Substitutions in a minibinder directed at Pseudomonas cytochrome c

The target is a class I cytochrome c from Pseudomonas.

Target sequence: MGAVMAALLLSGAASAADEMQALLPLCSSCHGAAGVSVAPNFPNLAGQRDVYLRKQLQDFRSGARKDPVMSPVAAGLTDAQIEAAVRYYTGQKP

Starting binder sequence: MEIIAEIDLEHKGKKFHIIIFRKDGKLFAKVDGKEYEVYKNYFVFEADGIKHIIFRSKNRFYHLAIENGKASAHEIKDKKIVEKLRKVLQ

Computed backbone of the complex, before any changes:
Amino acid sequence: MGAVMAALLLSGAASAADEMQALLPLCSSCHGAAGVSVAPNFPNLAGQRDVYLRKQLQDFRSGARKDPVMSPVAAGLTDAQIEAAVRYYTGQKP
Amino acid sequence: MEIIAEIDLEHKGKKFHIIIFRKDGKLFAKVDGKEYEVYKNYFVFEADGIKHIIFRSKNRFYHLAIENGKASAHEIKDKKIVEKLRKVLQ
């Protein structure tokens, strides 16, 4: 049993968690770290339905839904990033 | 410390001088003496009660400002600034 194998497993798990942590300051600037928005003009995301939130992000990314702020934000999101944001915010208590 | 780029941005007639530098394998943005970590595709800084986010999305660059509960975004099209941001943001 090698230390190299243990290090690789730990690195993989930490990388996934680190990716969401790196994304969070961007999202939370308007939506809050717990999904409670910083201002009344921004929707709360905490406790939102996963199907709805995924569709909104996908629609912003594709241009099916347009907003001067969320459209450019969403345009660069990968599918993995969308799923990470959906999982994170739909797991928050409203 | 290795300076990567120096960027001058403007918002509502105010100018911000941003120094992008590498320290201990990480990128930072220095604005008005304060340092902010640079992530792969964005960084955040605060000045005069306004939160600014500079981010890359699909090879375009945007300046987002959040002030008094309102957000605005505009595309950064100045080629000198875009060229510098391309060295910094993925």

All structures and binding effects described here are computed, not measured.

Under p.Tyr62Lys, interaction with the target is predicted to be disfavoured relative to the starting binder, which serves as the reference. Binder Tyr62 lies on strand 7 and rests against target Pro72, whereas the mutant has no reliable bound model. An aromatic face suits a proline ring, and a flexible, charged lysine is probably a poor replacement.

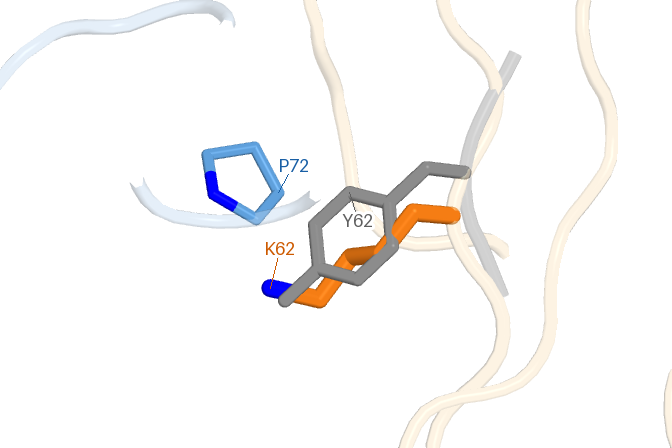
The p.Tyr62Lys substitution beside target Pro72, with the old side chain in gray, the new one in orange and target residues in blue. Throughout, dashed lines are the polar contacts of just the one model drawn; the discussion ignores those that don't recur across predictions.

Combining p.Ser57Phe, p.Ile66Ser and p.Ala73Phe weakens predicted binding. In the reference, Ser57 hydrogen-bonds to the backbone of target Pro72 and Gly76, Ile66 covers target Ser29 and Cys30, and Ala73 meets target Val69. The mutant cannot be placed with confidence. Loss of a hydroxyl, loss of nonpolar surface and added bulk could each contribute.

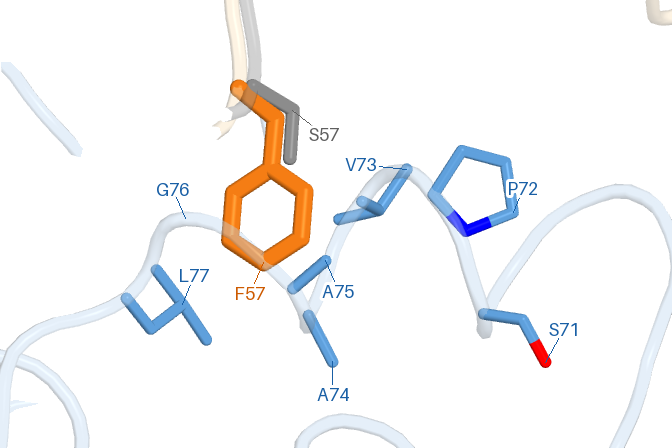
The p.Ser57Phe substitution, laid onto the reference pose, with target Ser71 to Leu77.

Against the reference, p.Tyr62Ala likely loses on binding. No dependable pose remains once the ring lying on target Pro72 is cut back to a methyl group. Since alanine and lysine both fare worse, the missing tyrosine side chain is a simpler explanation than the charge of lysine.

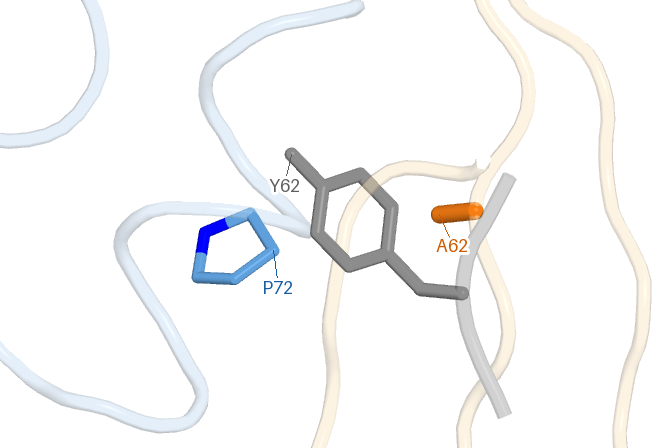
The p.Tyr62Ala substitution beside target Pro72.

The mutant carrying p.Tyr42Val and p.Ala71Leu is predicted to bind the target worse. Binder Tyr42, on strand 5, packs against target Pro25 and Leu26 and hydrogen-bonds to the backbone of Ala22 and Leu26. Binder Ala71, on strand 8, touches target Phe42. The mutant's pose is uncertain. Valine has no side-chain hydrogen-bonding group and leucine may crowd the target ring, but the two effects cannot be separated.

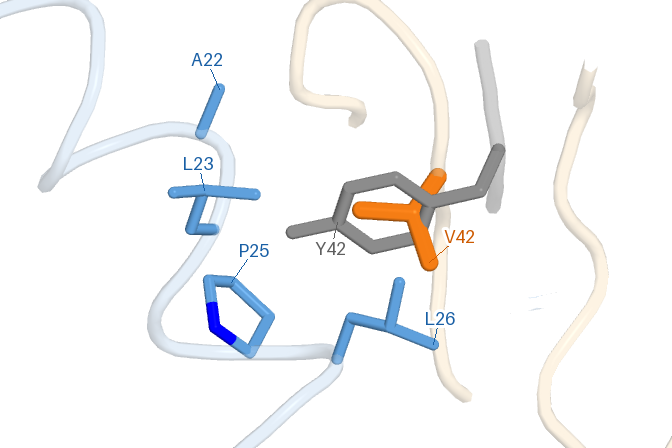
The p.Tyr42Val substitution with target Ala22, Leu23, Pro25 and Leu26.

The pairing of p.Lys58Tyr and p.Ala71Tyr is computationally annotated as affinity-lowering. Lys58, in a binder loop, normally leans on target Ala75, and Ala71 on target Phe42. No credible complex emerges with the two tyrosines. A large ring may not fit where alanine sat, although the loop substitution could also be responsible.

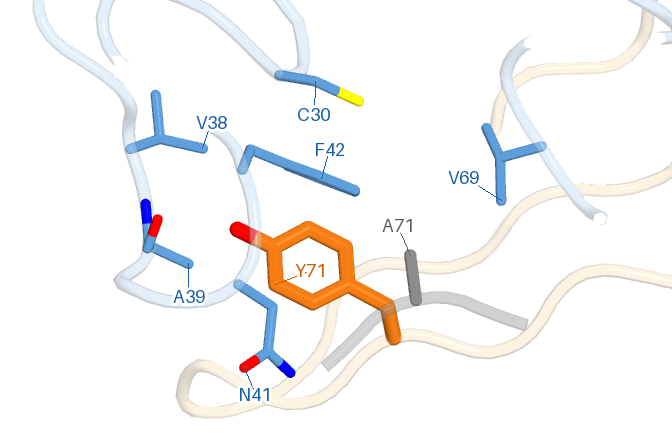
The p.Ala71Tyr substitution with target Cys30, Val38, Ala39, Asn41, Phe42 and Val69.

In terms of predicted binding, p.Phe55Trp with p.Leu64Arg is a step backward from the reference. Binder Phe55, on strand 6, covers target Pro72 and Val73, and Leu64, on strand 7, meets target Val69. The mutant finds no convincing pose. This nonpolar patch plausibly resists a larger ring, a buried charge or both.

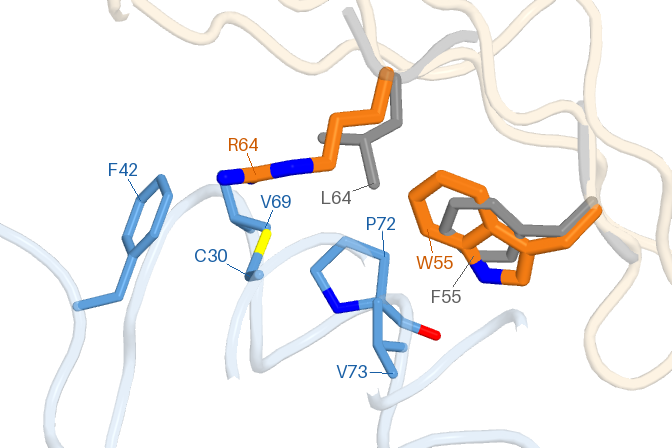
The p.Leu64Arg and p.Phe55Trp substitutions, laid onto the reference pose, with target Cys30, Phe42, Val69, Pro72 and Val73.

Under p.Lys58Arg with p.Ala73Asp, the modelled interaction is disfavoured. The original residues touch target Ala75 and Val69, respectively, and the new contacts cannot be assigned reliably. Arginine preserves the loop's charge, whereas aspartate brings a carboxylate toward a hydrophobic valine, making it the likelier, though unproven, cause.

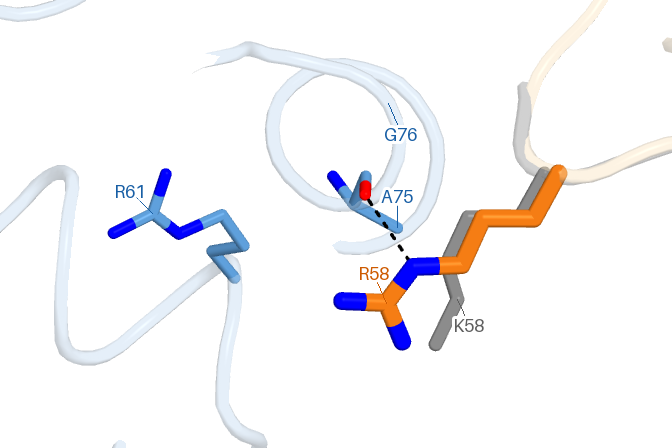
The p.Lys58Arg substitution with target Arg61, Ala75 and Gly76.

The p.Arg22Lys substitution has essentially no effect on predicted binding. Neither residue at this strand 2 position of the binder makes a persistent contact with the target, and the charge is conserved. The reference keeps Arg22.

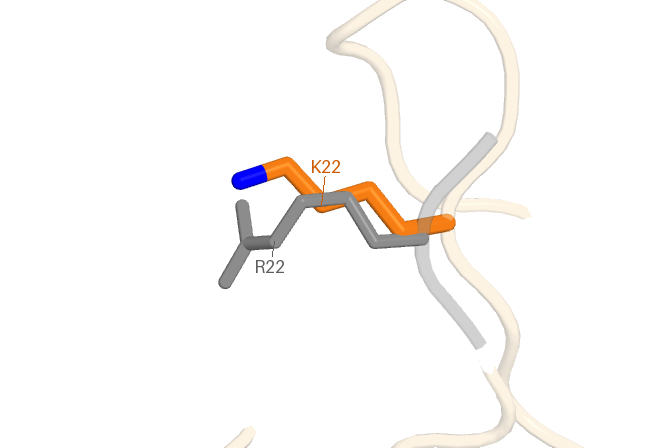
The p.Arg22Lys substitution, with no target residue near enough to be drawn.

Against the reference, p.Ser57Glu is predicted to lose on binding. The serine hydroxyl on strand 6 bonds to the backbone of target Pro72 and Gly76, while the glutamate mutant has no trustworthy pose. Glutamate, like the phenylalanine tried earlier, is larger and normally cannot donate a side-chain hydrogen bond, suggesting that the site needs a small donor.

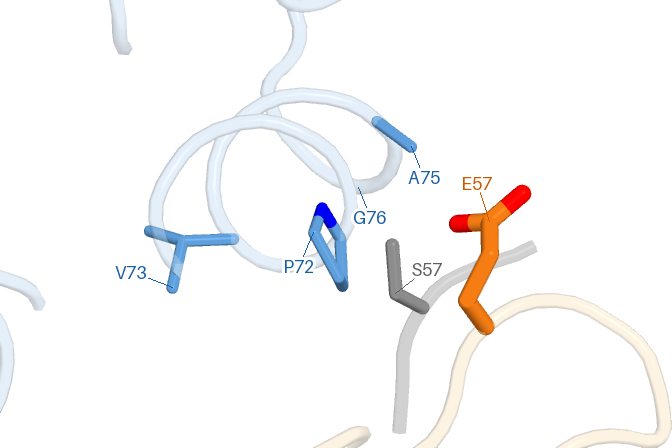
The p.Ser57Glu substitution with target Pro72, Val73, Ala75 and Gly76.

The p.Tyr42His mutant is predicted to bind the target better. Histidine retains the packing against target Pro25 and Leu26 and the hydrogen bond to the Leu26 backbone, but gives up the bond to Ala22. These contacts alone do not explain the gain. A smaller side chain that can still hydrogen-bond, unlike valine, may sit more comfortably against this helix. The mutant becomes the reference.

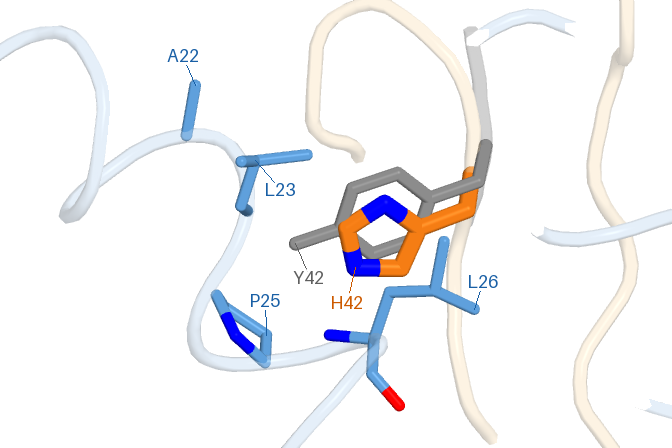
The p.Tyr42His substitution with target Ala22, Leu23, Pro25 and Leu26.

The combination of p.Lys40Arg, p.Lys58Arg and p.Ala65Pro is computationally annotated as affinity-enhancing. Binder Arg58 keeps the packing against target Ala75 and adds a hydrogen bond to its backbone. Arg40, in another loop, grazes target Glu19 and Gln81, where lysine had no stable contact. Position 65, on strand 7, engages the target neither before nor after. Elsewhere, binder Ile53 registers packing with target Leu26, and binder Ala73 loses touch with target Val69.

The longer reach of arginine may help, but no substitution can be credited individually. The result does strengthen the suspicion that aspartate caused the earlier loss involving Arg58. All three substitutions enter the reference.

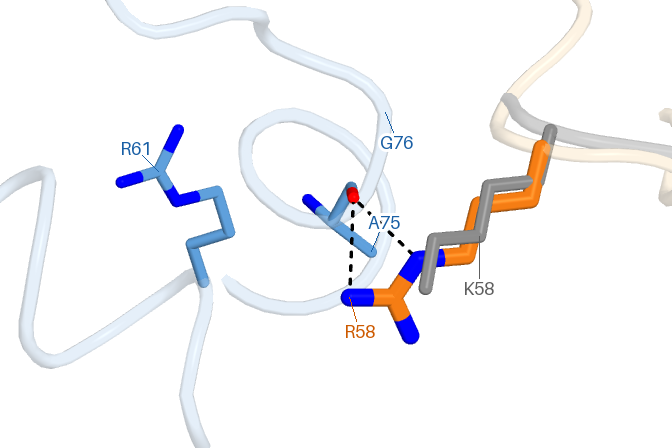
The p.Lys58Arg substitution with target Arg61, Ala75 and Gly76.

In terms of predicted binding, p.Phe55Met with p.Ala71Ile is a large step backward. Binder Phe55 lies over target Pro72 and Val73, and Ala71 against target Phe42, but the mutant yields no secure placement. Both replacements are hydrophobic, so shape is the probable issue: methionine lacks a flat ring, and isoleucine adds branched bulk.

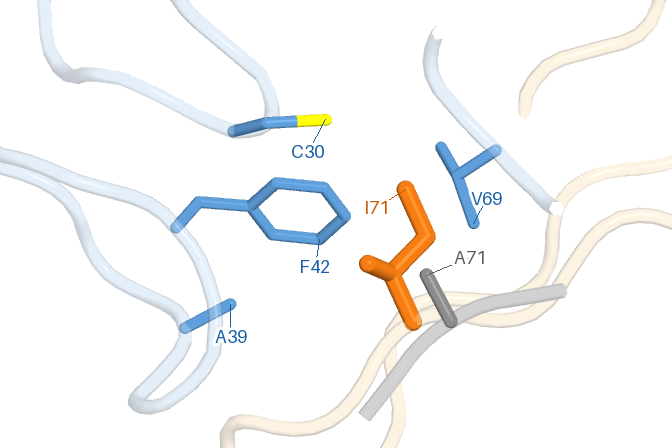
The p.Ala71Ile substitution with target Cys30, Ala39, Phe42 and Val69.

Under p.Tyr39Val, p.Arg40Lys and p.Ala71Ile together, interaction is predicted to be strongly disfavoured. The mutant removes the loop tyrosine resting on target Pro25, reverts the arginine brushing target Glu19 and Gln81, and enlarges the residue facing target Phe42. Its pose is unresolved. Ile71 is shared with the preceding mutant, which implicates it without clearing the other substitutions.

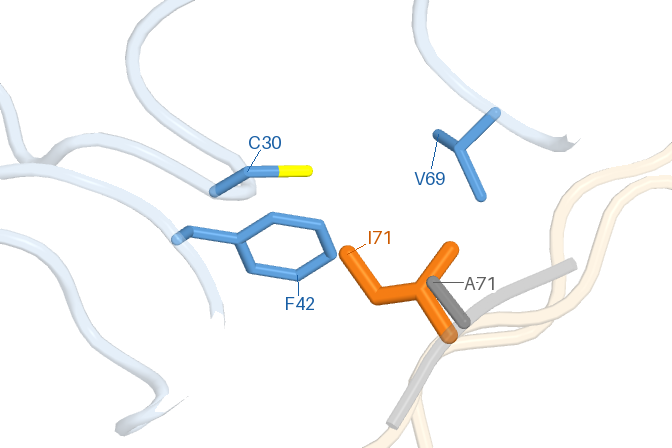
The p.Ala71Ile substitution with target Cys30, Phe42 and Val69.

Combining p.Phe16Leu and p.His42Asn improves predicted binding. In the current reference, His42 contacts target Leu23, Pro25 and Leu26 and bonds to the Leu26 backbone. Asn42 packs only against Leu26 and bonds instead to the Ala22 backbone. A compact amide may suit this helix, although an indirect effect of position 16, on strand 2 and without steady target contact in either form, cannot be excluded. Both substitutions are carried forward.

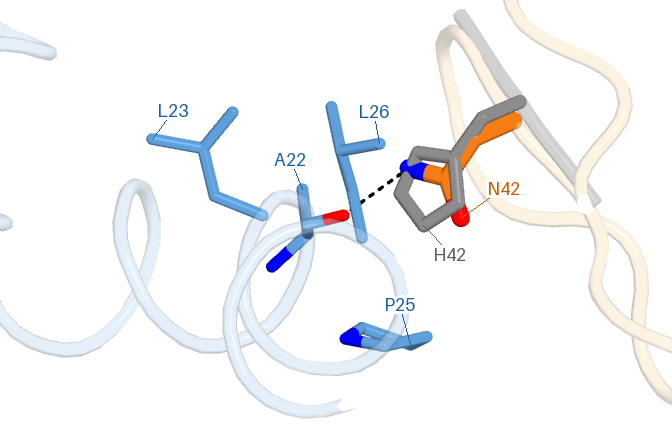
The p.His42Asn substitution with target Ala22, Leu23, Pro25 and Leu26.

Against the reference, p.Ala71Leu with p.Ser72Ile likely loses on binding by a wide margin. Leu71 still touches target Phe42, and Ile72 packs against target Pro68, whereas serine only skimmed Val69. Binder Ala73 gains a backbone hydrogen bond with target Pro68 and contact with Pro72. However, binder Ile53 loses target Leu26, and Ile66 loses target Ser29 and Cys30. Added bulk on strand 8 appears to shift the binder, trading central packing for contacts at the edge.

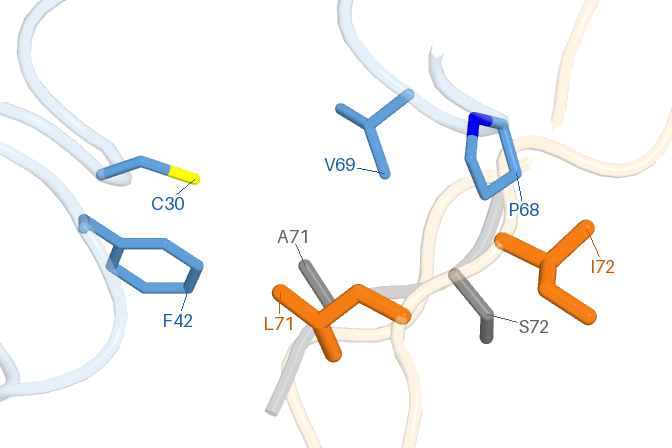
The p.Ala71Leu and p.Ser72Ile substitutions with target Cys30, Phe42, Pro68 and Val69.

The p.Ile53Val mutant is predicted to bind the target about as well as the reference. Isoleucine on strand 6 packs against target Leu26 and Ser29, which the shorter valine only just reaches. Binder Lys51 gains a hydrogen bond to the Ser29 backbone and Ile66 gains contact with target Phe42, perhaps compensating. The reference keeps Ile53.

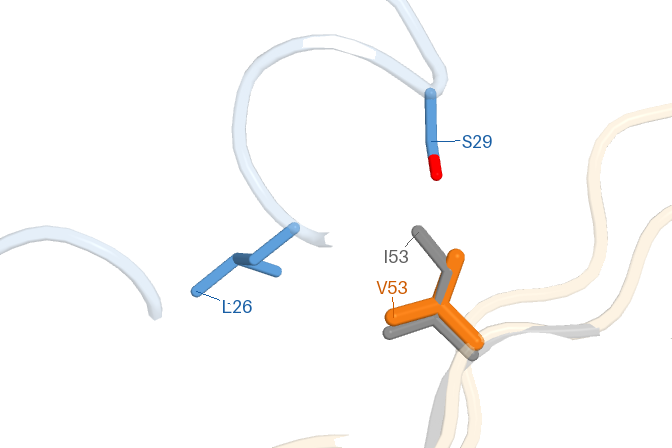
The p.Ile53Val substitution with target Leu26 and Ser29.

The best design carries p.Phe16Leu, p.Lys40Arg, p.Tyr42Asn, p.Lys58Arg and p.Ala65Pro. It is predicted to bind far better than the starting binder, with a confidently modelled interface.

Final binder sequence: MEIIAEIDLEHKGKKLHIIIFRKDGKLFAKVDGKEYEVYRNNFVFEADGIKHIIFRSRNRFYHLPIENGKASAHEIKDKKIVEKLRKVLQ

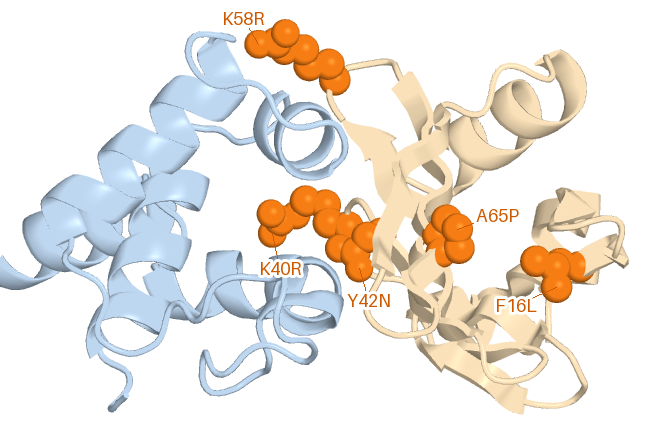
The final complex, with the target in pale blue, the binder in pale orange and side chains that differ from the start as orange spheres.

The predictions favour a binder sheet that presents well-fitted nonpolar side chains. Tyr62 belongs against target Pro72, with Phe55 over target Leu26, Pro72 and Val73, Leu64 on target Val69, and Ile66 on target Ser29 and Cys30. Binder Tyr39 and Val44 cover target Pro25, and position 53 accepts isoleucine or valine. Of these, only positions 53 and 62 were varied alone.

Around this core, the models favour a small hydroxyl at binder position 57 for the backbone of target Pro72 and Gly76, and a compact polar residue at 42, with asparagine bonding to target Ala22. Arginines suit the loops, where in the final model Arg40 forms a salt bridge with target Glu19 and Arg58 bonds to the Ala75 backbone. The predictions argue against removing the ring at 62, enlarging Ser57 and, less directly, placing charges near target Val69. They also favour keeping Ala71 small opposite target Phe42, since every mutant that enlarges it fares worse, although always alongside other substitutions.